The target is an MliC family protein from Paraglaciecola, and the sequence shown may be just one domain of it. The site in question is made mostly of beta strands, with adjoining loops and a bit of helix. The binder is a 125-residue nanobody, numbered sequentially along its chain rather than by an antibody scheme.

Target sequence: MFRFHKKYILLIVSMVLTACGQSTEMTSEQEYYEVTYDCERGQPILVHFYKEQELAELIREGQVTELKQEPSASGYYYTNMKVSIRGKGNELTLEIGRMAAITCRAR

Starting nanobody: DVQLVESGGGLVQPGGSLRLSCAASGRTFRLAIFGWFRQAPGKAREFVVAINDKGRTKDAVSLEGRFTISRDNAKNTVYLQINSLRPEDTAVYYCASDPFGSLSDVEEESDYIYWGQGTLVTVSS

Every structure and binding effect described here comes from computation, and none has been observed in an experiment. Each design adds one mutation to the running best. At first that is the starting nanobody, which the model cannot place on the target with confidence.

What does S102K, in the nanobody's CDR3 loop, do?

Result: Predicted affinity is about the same, and the mutation is not kept. The long lysine side chain hydrogen bonds to the backbone of target Ser72 and Gly75. Ser102 had no reliable pose for comparison, but these bonds bring no net benefit.

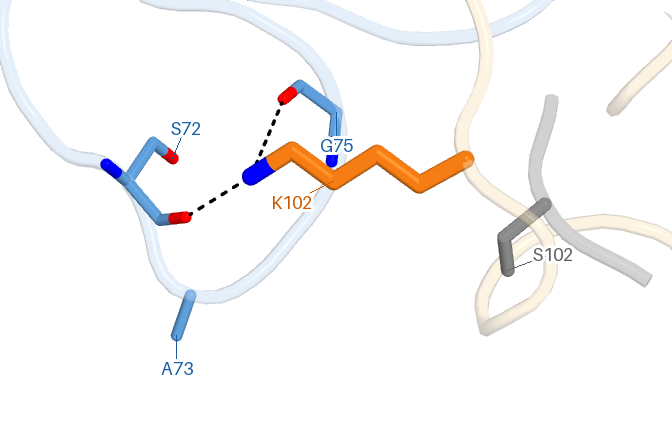
S102K near target Ser72, Ala73 and Gly75, with the old side chain gray, the new one orange and target residues blue, as in all the close-ups. In every panel, a dashed line is a polar contact in that particular model; the discussion ignores those that don't recur across predictions.

How does R30K, in CDR1, fare?

Result: This design is less likely to bind, by the model, and is dropped. Lysine keeps the positive charge but has fewer hydrogen bond donors than arginine. Neither version docks convincingly, so no contact explains the difference.

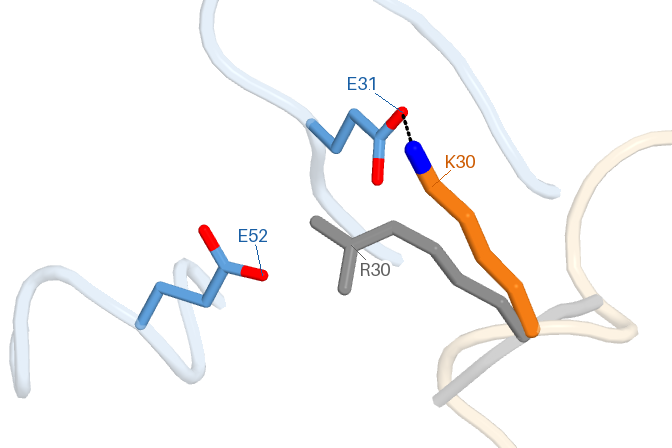
R30K with target Glu31 and Glu52.

What if V106A shortens a CDR3 side chain?

Result: The mutation is expected to hurt, so Val106 stays. Alanine has less hydrophobic bulk and might support the loop less well, though that is a guess with the pose uncertain both before and after.

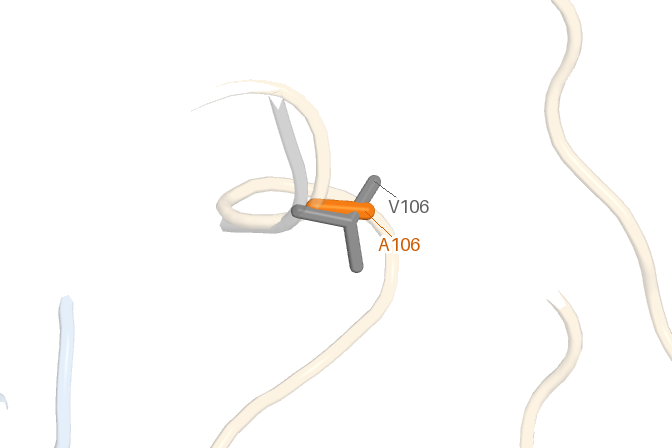
V106A, with the old binder laid onto the new pose and no target residue close enough to draw.

What happens when D105Y puts an aromatic ring in CDR3?

Result: Predicted affinity decreases, and the design is set aside. A small acid gives way to a large neutral side chain. The placement remains unresolved, so either the lost charge or the added size could be responsible.

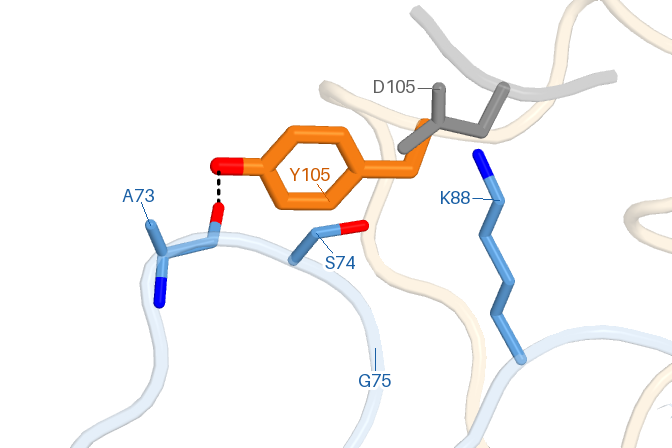
D105Y beside target Ala73, Ser74, Gly75 and Lys88.

And D105E, at the same position?

Result: The model sees little change, and the starting nanobody remains the running best. There is still no dependable pose. Since glutamate is tolerated and tyrosine is not, this position may prefer an acid, with some latitude in length.

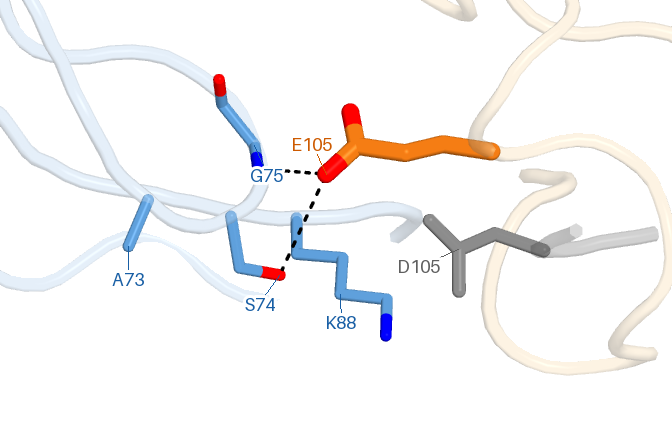
D105E beside target Ala73, Ser74, Gly75 and Lys88.

What comes of G101A, which adds a methyl group in CDR3?

Result: The design is more likely to bind, by the model, and becomes the running best. The nanobody now has a pose from which contacts can be read, yet Ala101 itself makes no consistent contact with the target. Alanine restricts the backbone more than glycine does, so it may help hold the loop in a suitable shape.

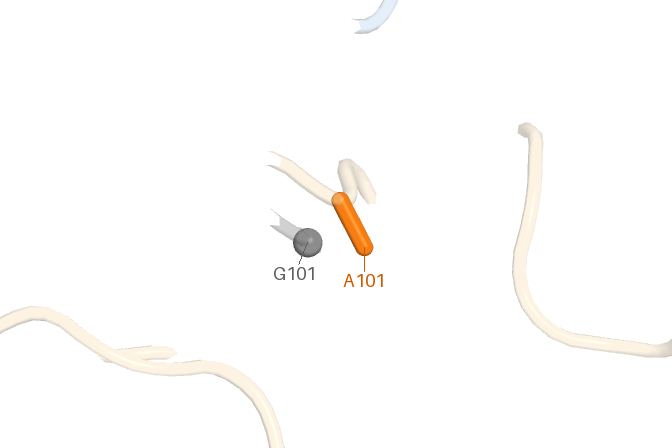
G101A, with no target residue near enough to be drawn.

What is the effect of reversing a CDR1 charge with R27E?

Result: It is expected to hurt and is not carried forward. Arg27 grazes target Glu31, whereas the glutamate version cannot be placed reliably. Putting one acid near another plausibly causes repulsion.

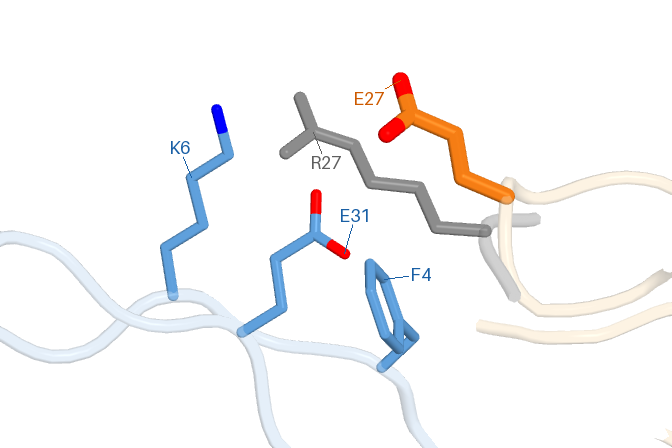
R27E laid onto the earlier design's pose, with target Phe4, Lys6 and Glu31.

How about F34Y, which adds a hydroxyl in CDR1?

Result: Predicted affinity falls, so Phe34 is retained. The phenylalanine has no stable contact with the target, but with tyrosine the pose becomes uncertain. The contacts offer no explanation, though the hydroxyl might disturb the nanobody's own packing.

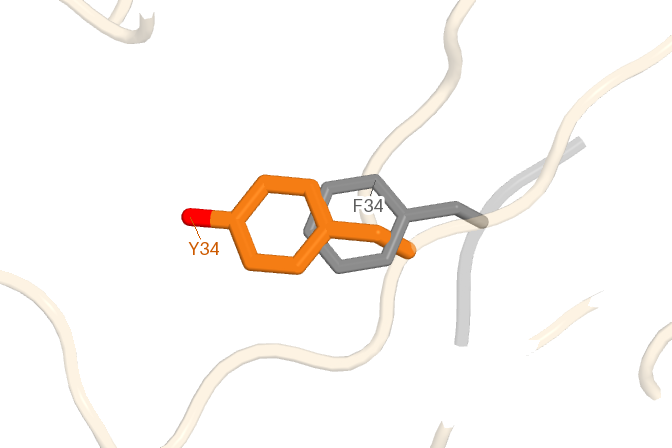
F34Y, with no target residue within drawing range.

What does S102G do to CDR3?

Result: This design is far less likely to bind, by the model, and is discarded. Ser102 has no lasting hold on the target, yet glycine leaves the complex without a clear pose. Lysine was tolerated here in the starting nanobody, so the likely trouble is glycine's flexibility, which would also fit the result at position 101.

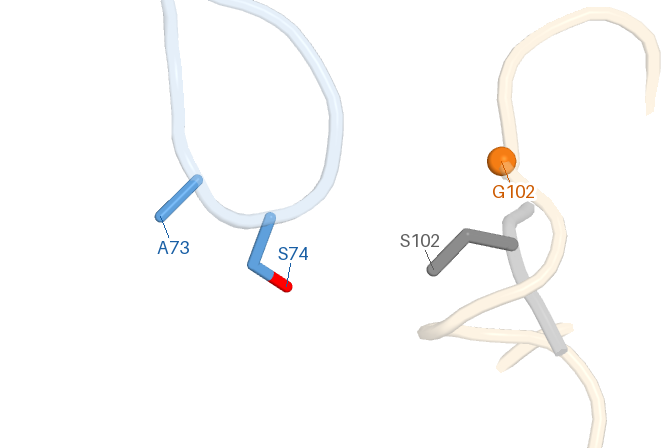
S102G near target Ala73 and Ser74.

How does the design respond to P99R, in CDR3?

Result: Predicted affinity decreases, and proline stays. Pro99 rests against target Tyr33, and its backbone hydrogen bonds to target Lys51. Arginine keeps both contacts, also packs against target Phe2, Val35 and Phe49, and hydrogen bonds to target Tyr37 and the Gly89 backbone. The nanobody's first two residues also pick up contacts with target Met1 and Phe2.

More contact is therefore no guarantee of improvement. Losing proline's rigidity, or burying a charge among hydrophobic groups, may cost more than the additions return.

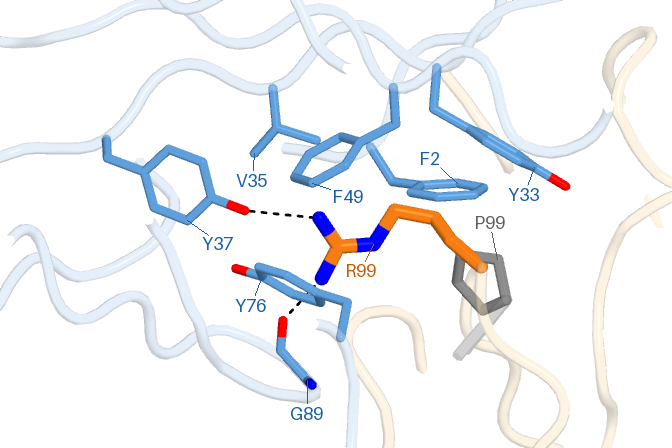
P99R among target Phe2, Tyr33, Val35, Tyr37, Phe49, Tyr76 and Gly89.

What if D111Q exchanges a CDR3 acid for an amide?

Result: The exchange is expected to hurt and is rejected. Asp111 forms a salt bridge with target Lys88, which neutral glutamine cannot do. The pose becomes doubtful, suggesting that this charge pair helps position the loop.

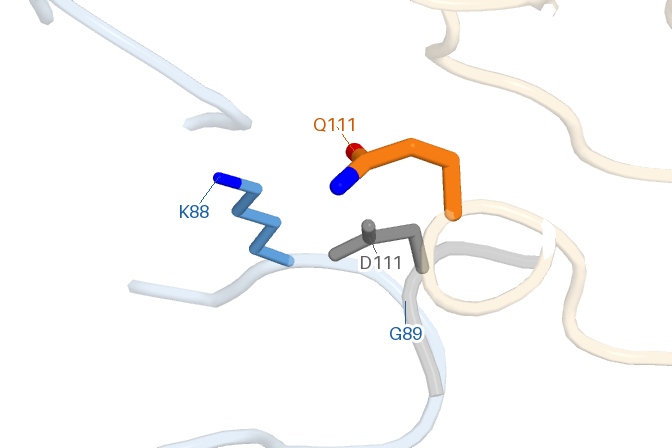
D111Q with target Lys88 and Gly89.

What about D98N, also in CDR3?

Result: By the model, binding becomes less likely, so Asp98 stays. Aspartate only brushes target Gly89, but the similarly shaped asparagine leaves no trustworthy pose. So light a contact hardly explains the loss, and the acid may matter within the nanobody itself.

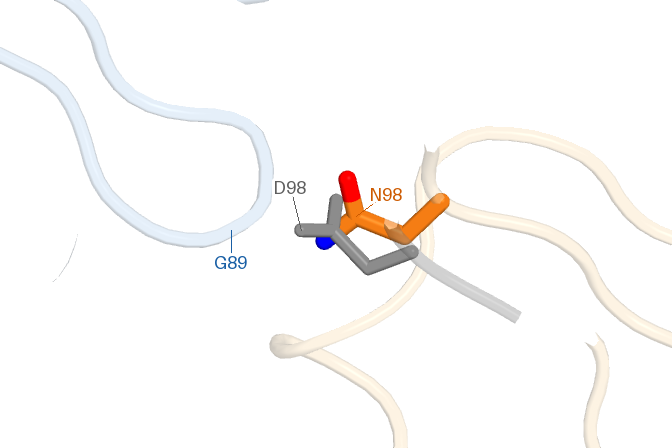
D98N next to target Gly89.

What follows when F100N removes a ring from CDR3?

Result: Predicted affinity holds roughly steady, and the running best is unchanged. Phe100 lies against target Phe49, Lys51 and Tyr76. Asparagine still reaches both aromatic residues but loses the lysine, while nanobody Asp105 gains a hydrogen bond to the backbone of target Gly75. That bond may offset the smaller side chain.

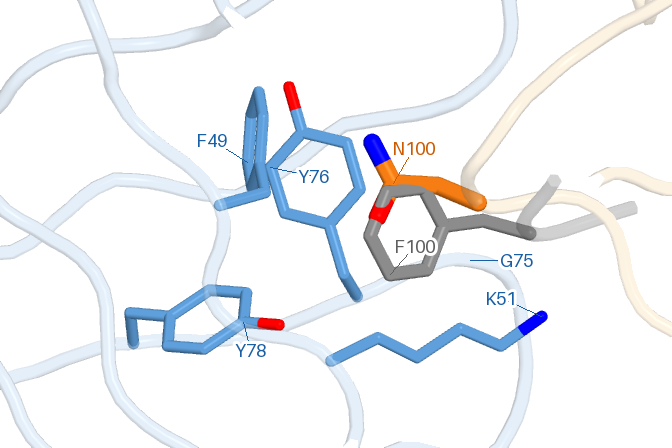
F100N with target Phe49, Lys51, Gly75, Tyr76 and Tyr78.

How does D98E, a longer acid in CDR3, compare?

Result: It is expected to hurt and is left behind. Glutamate keeps the faint contact with target Gly89 and adds an equally faint one with target Tyr33. With asparagine also disfavored, the position seems to need both the charge and the short reach of aspartate.

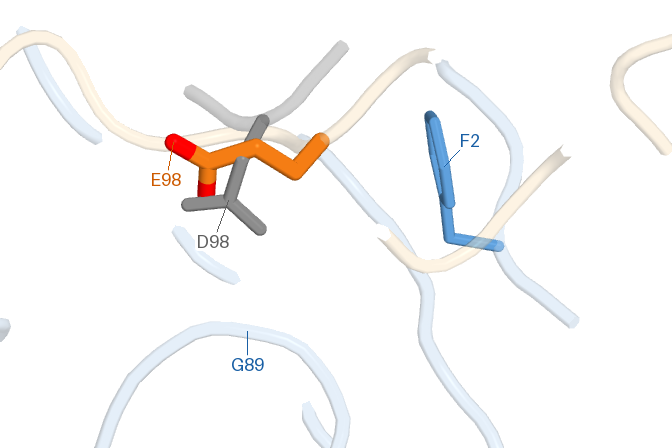
D98E with target Phe2 and Gly89.

What does T28V do in CDR1?

Result: Predicted affinity goes down, and Thr28 is kept. Threonine packs against target Tyr33, while the valine design has no well-defined placement. The two side chains are similar in shape, which points to the hydroxyl as the useful feature.

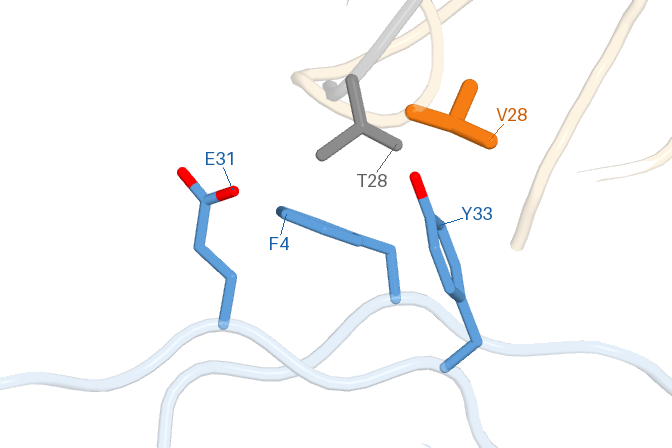
T28V with target Phe4, Glu31 and Tyr33.

What happens when A32L enlarges a CDR1 side chain?

Result: Predicted affinity increases, and this design, which also carries G101A, is the new running best. Ala32 makes no regular contact, but leucine is long enough to pack against target Tyr33. Covering part of that ring with a hydrophobic side chain probably accounts for the gain.

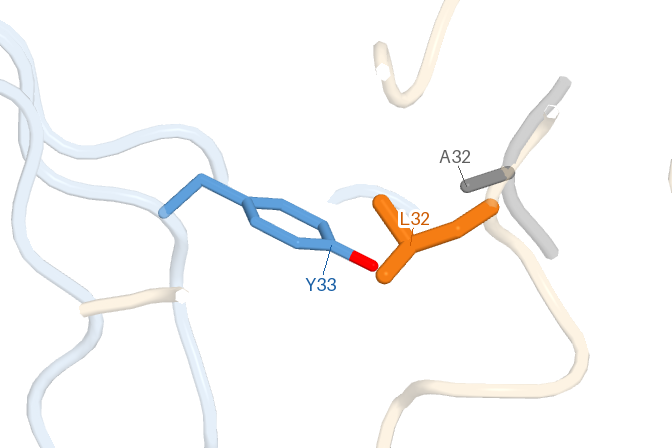
A32L beside target Tyr33.

How does Y114V, at the end of CDR3, turn out?

Result: The nanobody is less likely to bind, by the model, and the mutation is dropped. Tyr114 lightly touches target Tyr33 and Val35, and the shorter valine keeps hold of neither. Elsewhere, nanobody Thr28 and Ser110 lose their backbone hydrogen bonds to target Tyr33 and Asn90, and nanobody Leu31 comes away from target Lys51. Bulk at position 114 seems to steady the wider interface.

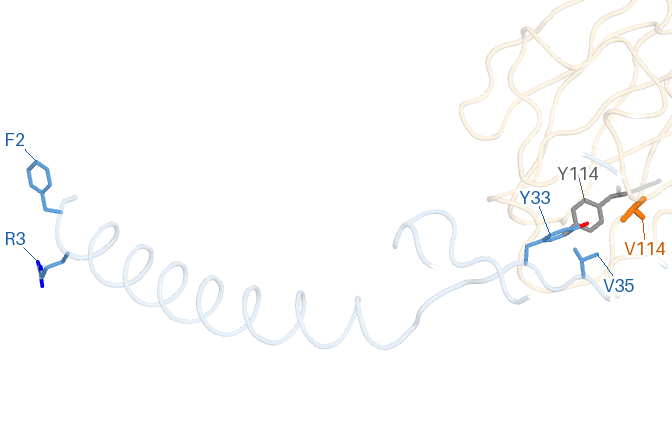
Y114V with target Phe2, Arg3, Tyr33 and Val35.

And Y114W, at the same position?

Result: Predicted affinity increases sharply, and the mutation joins the running best. Tryptophan packs against target Tyr33 and Val35, which tyrosine only skimmed. Nanobody Leu31 shifts its packing from target Lys51 to Tyr33, and nanobody Asp1 settles against target Glu34. The order of valine, tyrosine and tryptophan suggests that a broad ring system best fills the space over this strand.

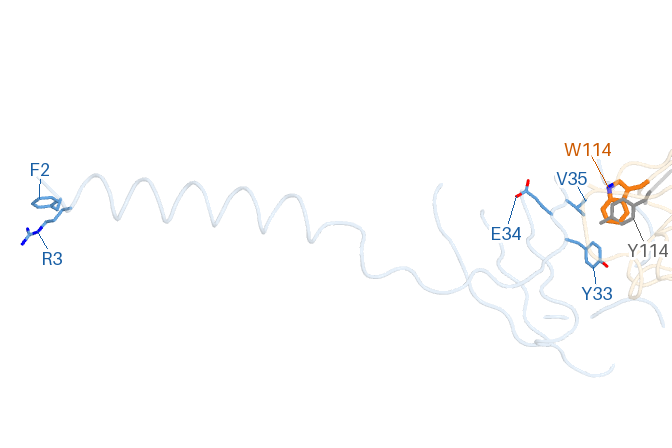
Y114W with target Phe2, Arg3, Tyr33, Glu34 and Val35.

What does R30K do in CDR1 of the current running best?

Result: It is expected to hurt, as it was in the starting nanobody, and Arg30 stays. Arginine forms a salt bridge with target Glu52, whereas lysine makes no steady contact. Arginine's longer reach and forked tip probably engage the acid in a way that charge alone cannot.

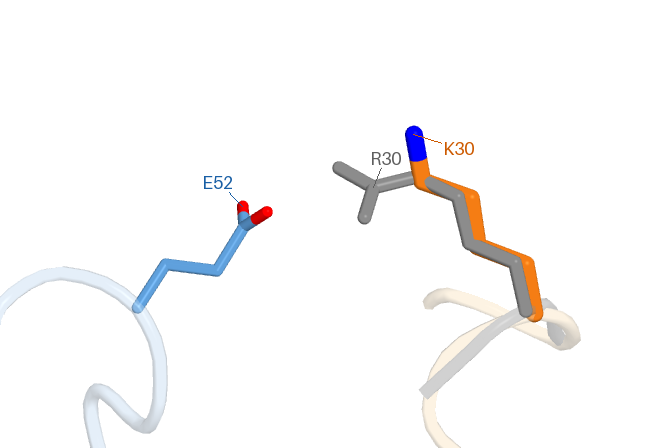
R30K beside target Glu52.

The best design overall carries A32L, G101A and Y114W. It is far more likely to bind than the starting nanobody, by the model, and its interface is predicted with confidence.

Final nanobody: DVQLVESGGGLVQPGGSLRLSCAASGRTFRLLIFGWFRQAPGKAREFVVAINDKGRTKDAVSLEGRFTISRDNAKNTVYLQINSLRPEDTAVYYCASDPFASLSDVEEESDYIWWGQGTLVTVSS

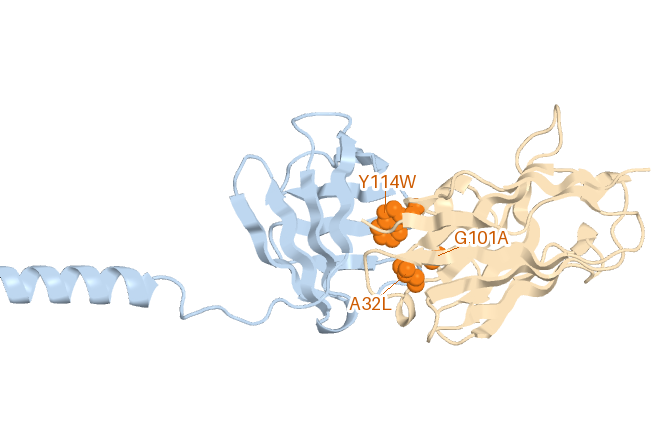
The whole final complex, with the target pale blue, the binder pale orange and the side chains that differ from the start as orange spheres.

What, then, does this target want from a binder?

The predictions favor hydrophobic packing around target Tyr33 and Val35. Nanobody Val2, Arg27, Leu31, Leu32, Pro99 and Trp114 all meet Tyr33, while Ile113 and Trp114 cover Val35. Position 114 does best with a large aromatic side chain, and position 32 with an aliphatic one long enough to reach. Nanobody Phe100 occupies a neighboring patch that includes target Phe49, Tyr76 and Tyr78, although asparagine does about as well there.

Around this core, the predictions favor matched polar partners. In the final design, nanobody Arg30 pairs with target Glu52, Asp53 with target Lys51, and Asp105 with target Lys88, the partner of Asp111 in an earlier design. The Thr28 hydrogen bond to target Glu31 fits the preference for a hydroxyl there. Backbone hydrogen bonds to target Tyr33, Lys51 and Asn90 complete the interface.

The model also appears to reward a restrained CDR3, with Asp98, Pro99 and Ala101 in place. It disfavors glycine at 101 or 102, an acid at 27, lysine at 30, tyrosine at 34, alanine at 106, a small side chain at 114, and loss of the acid at 105 or 111.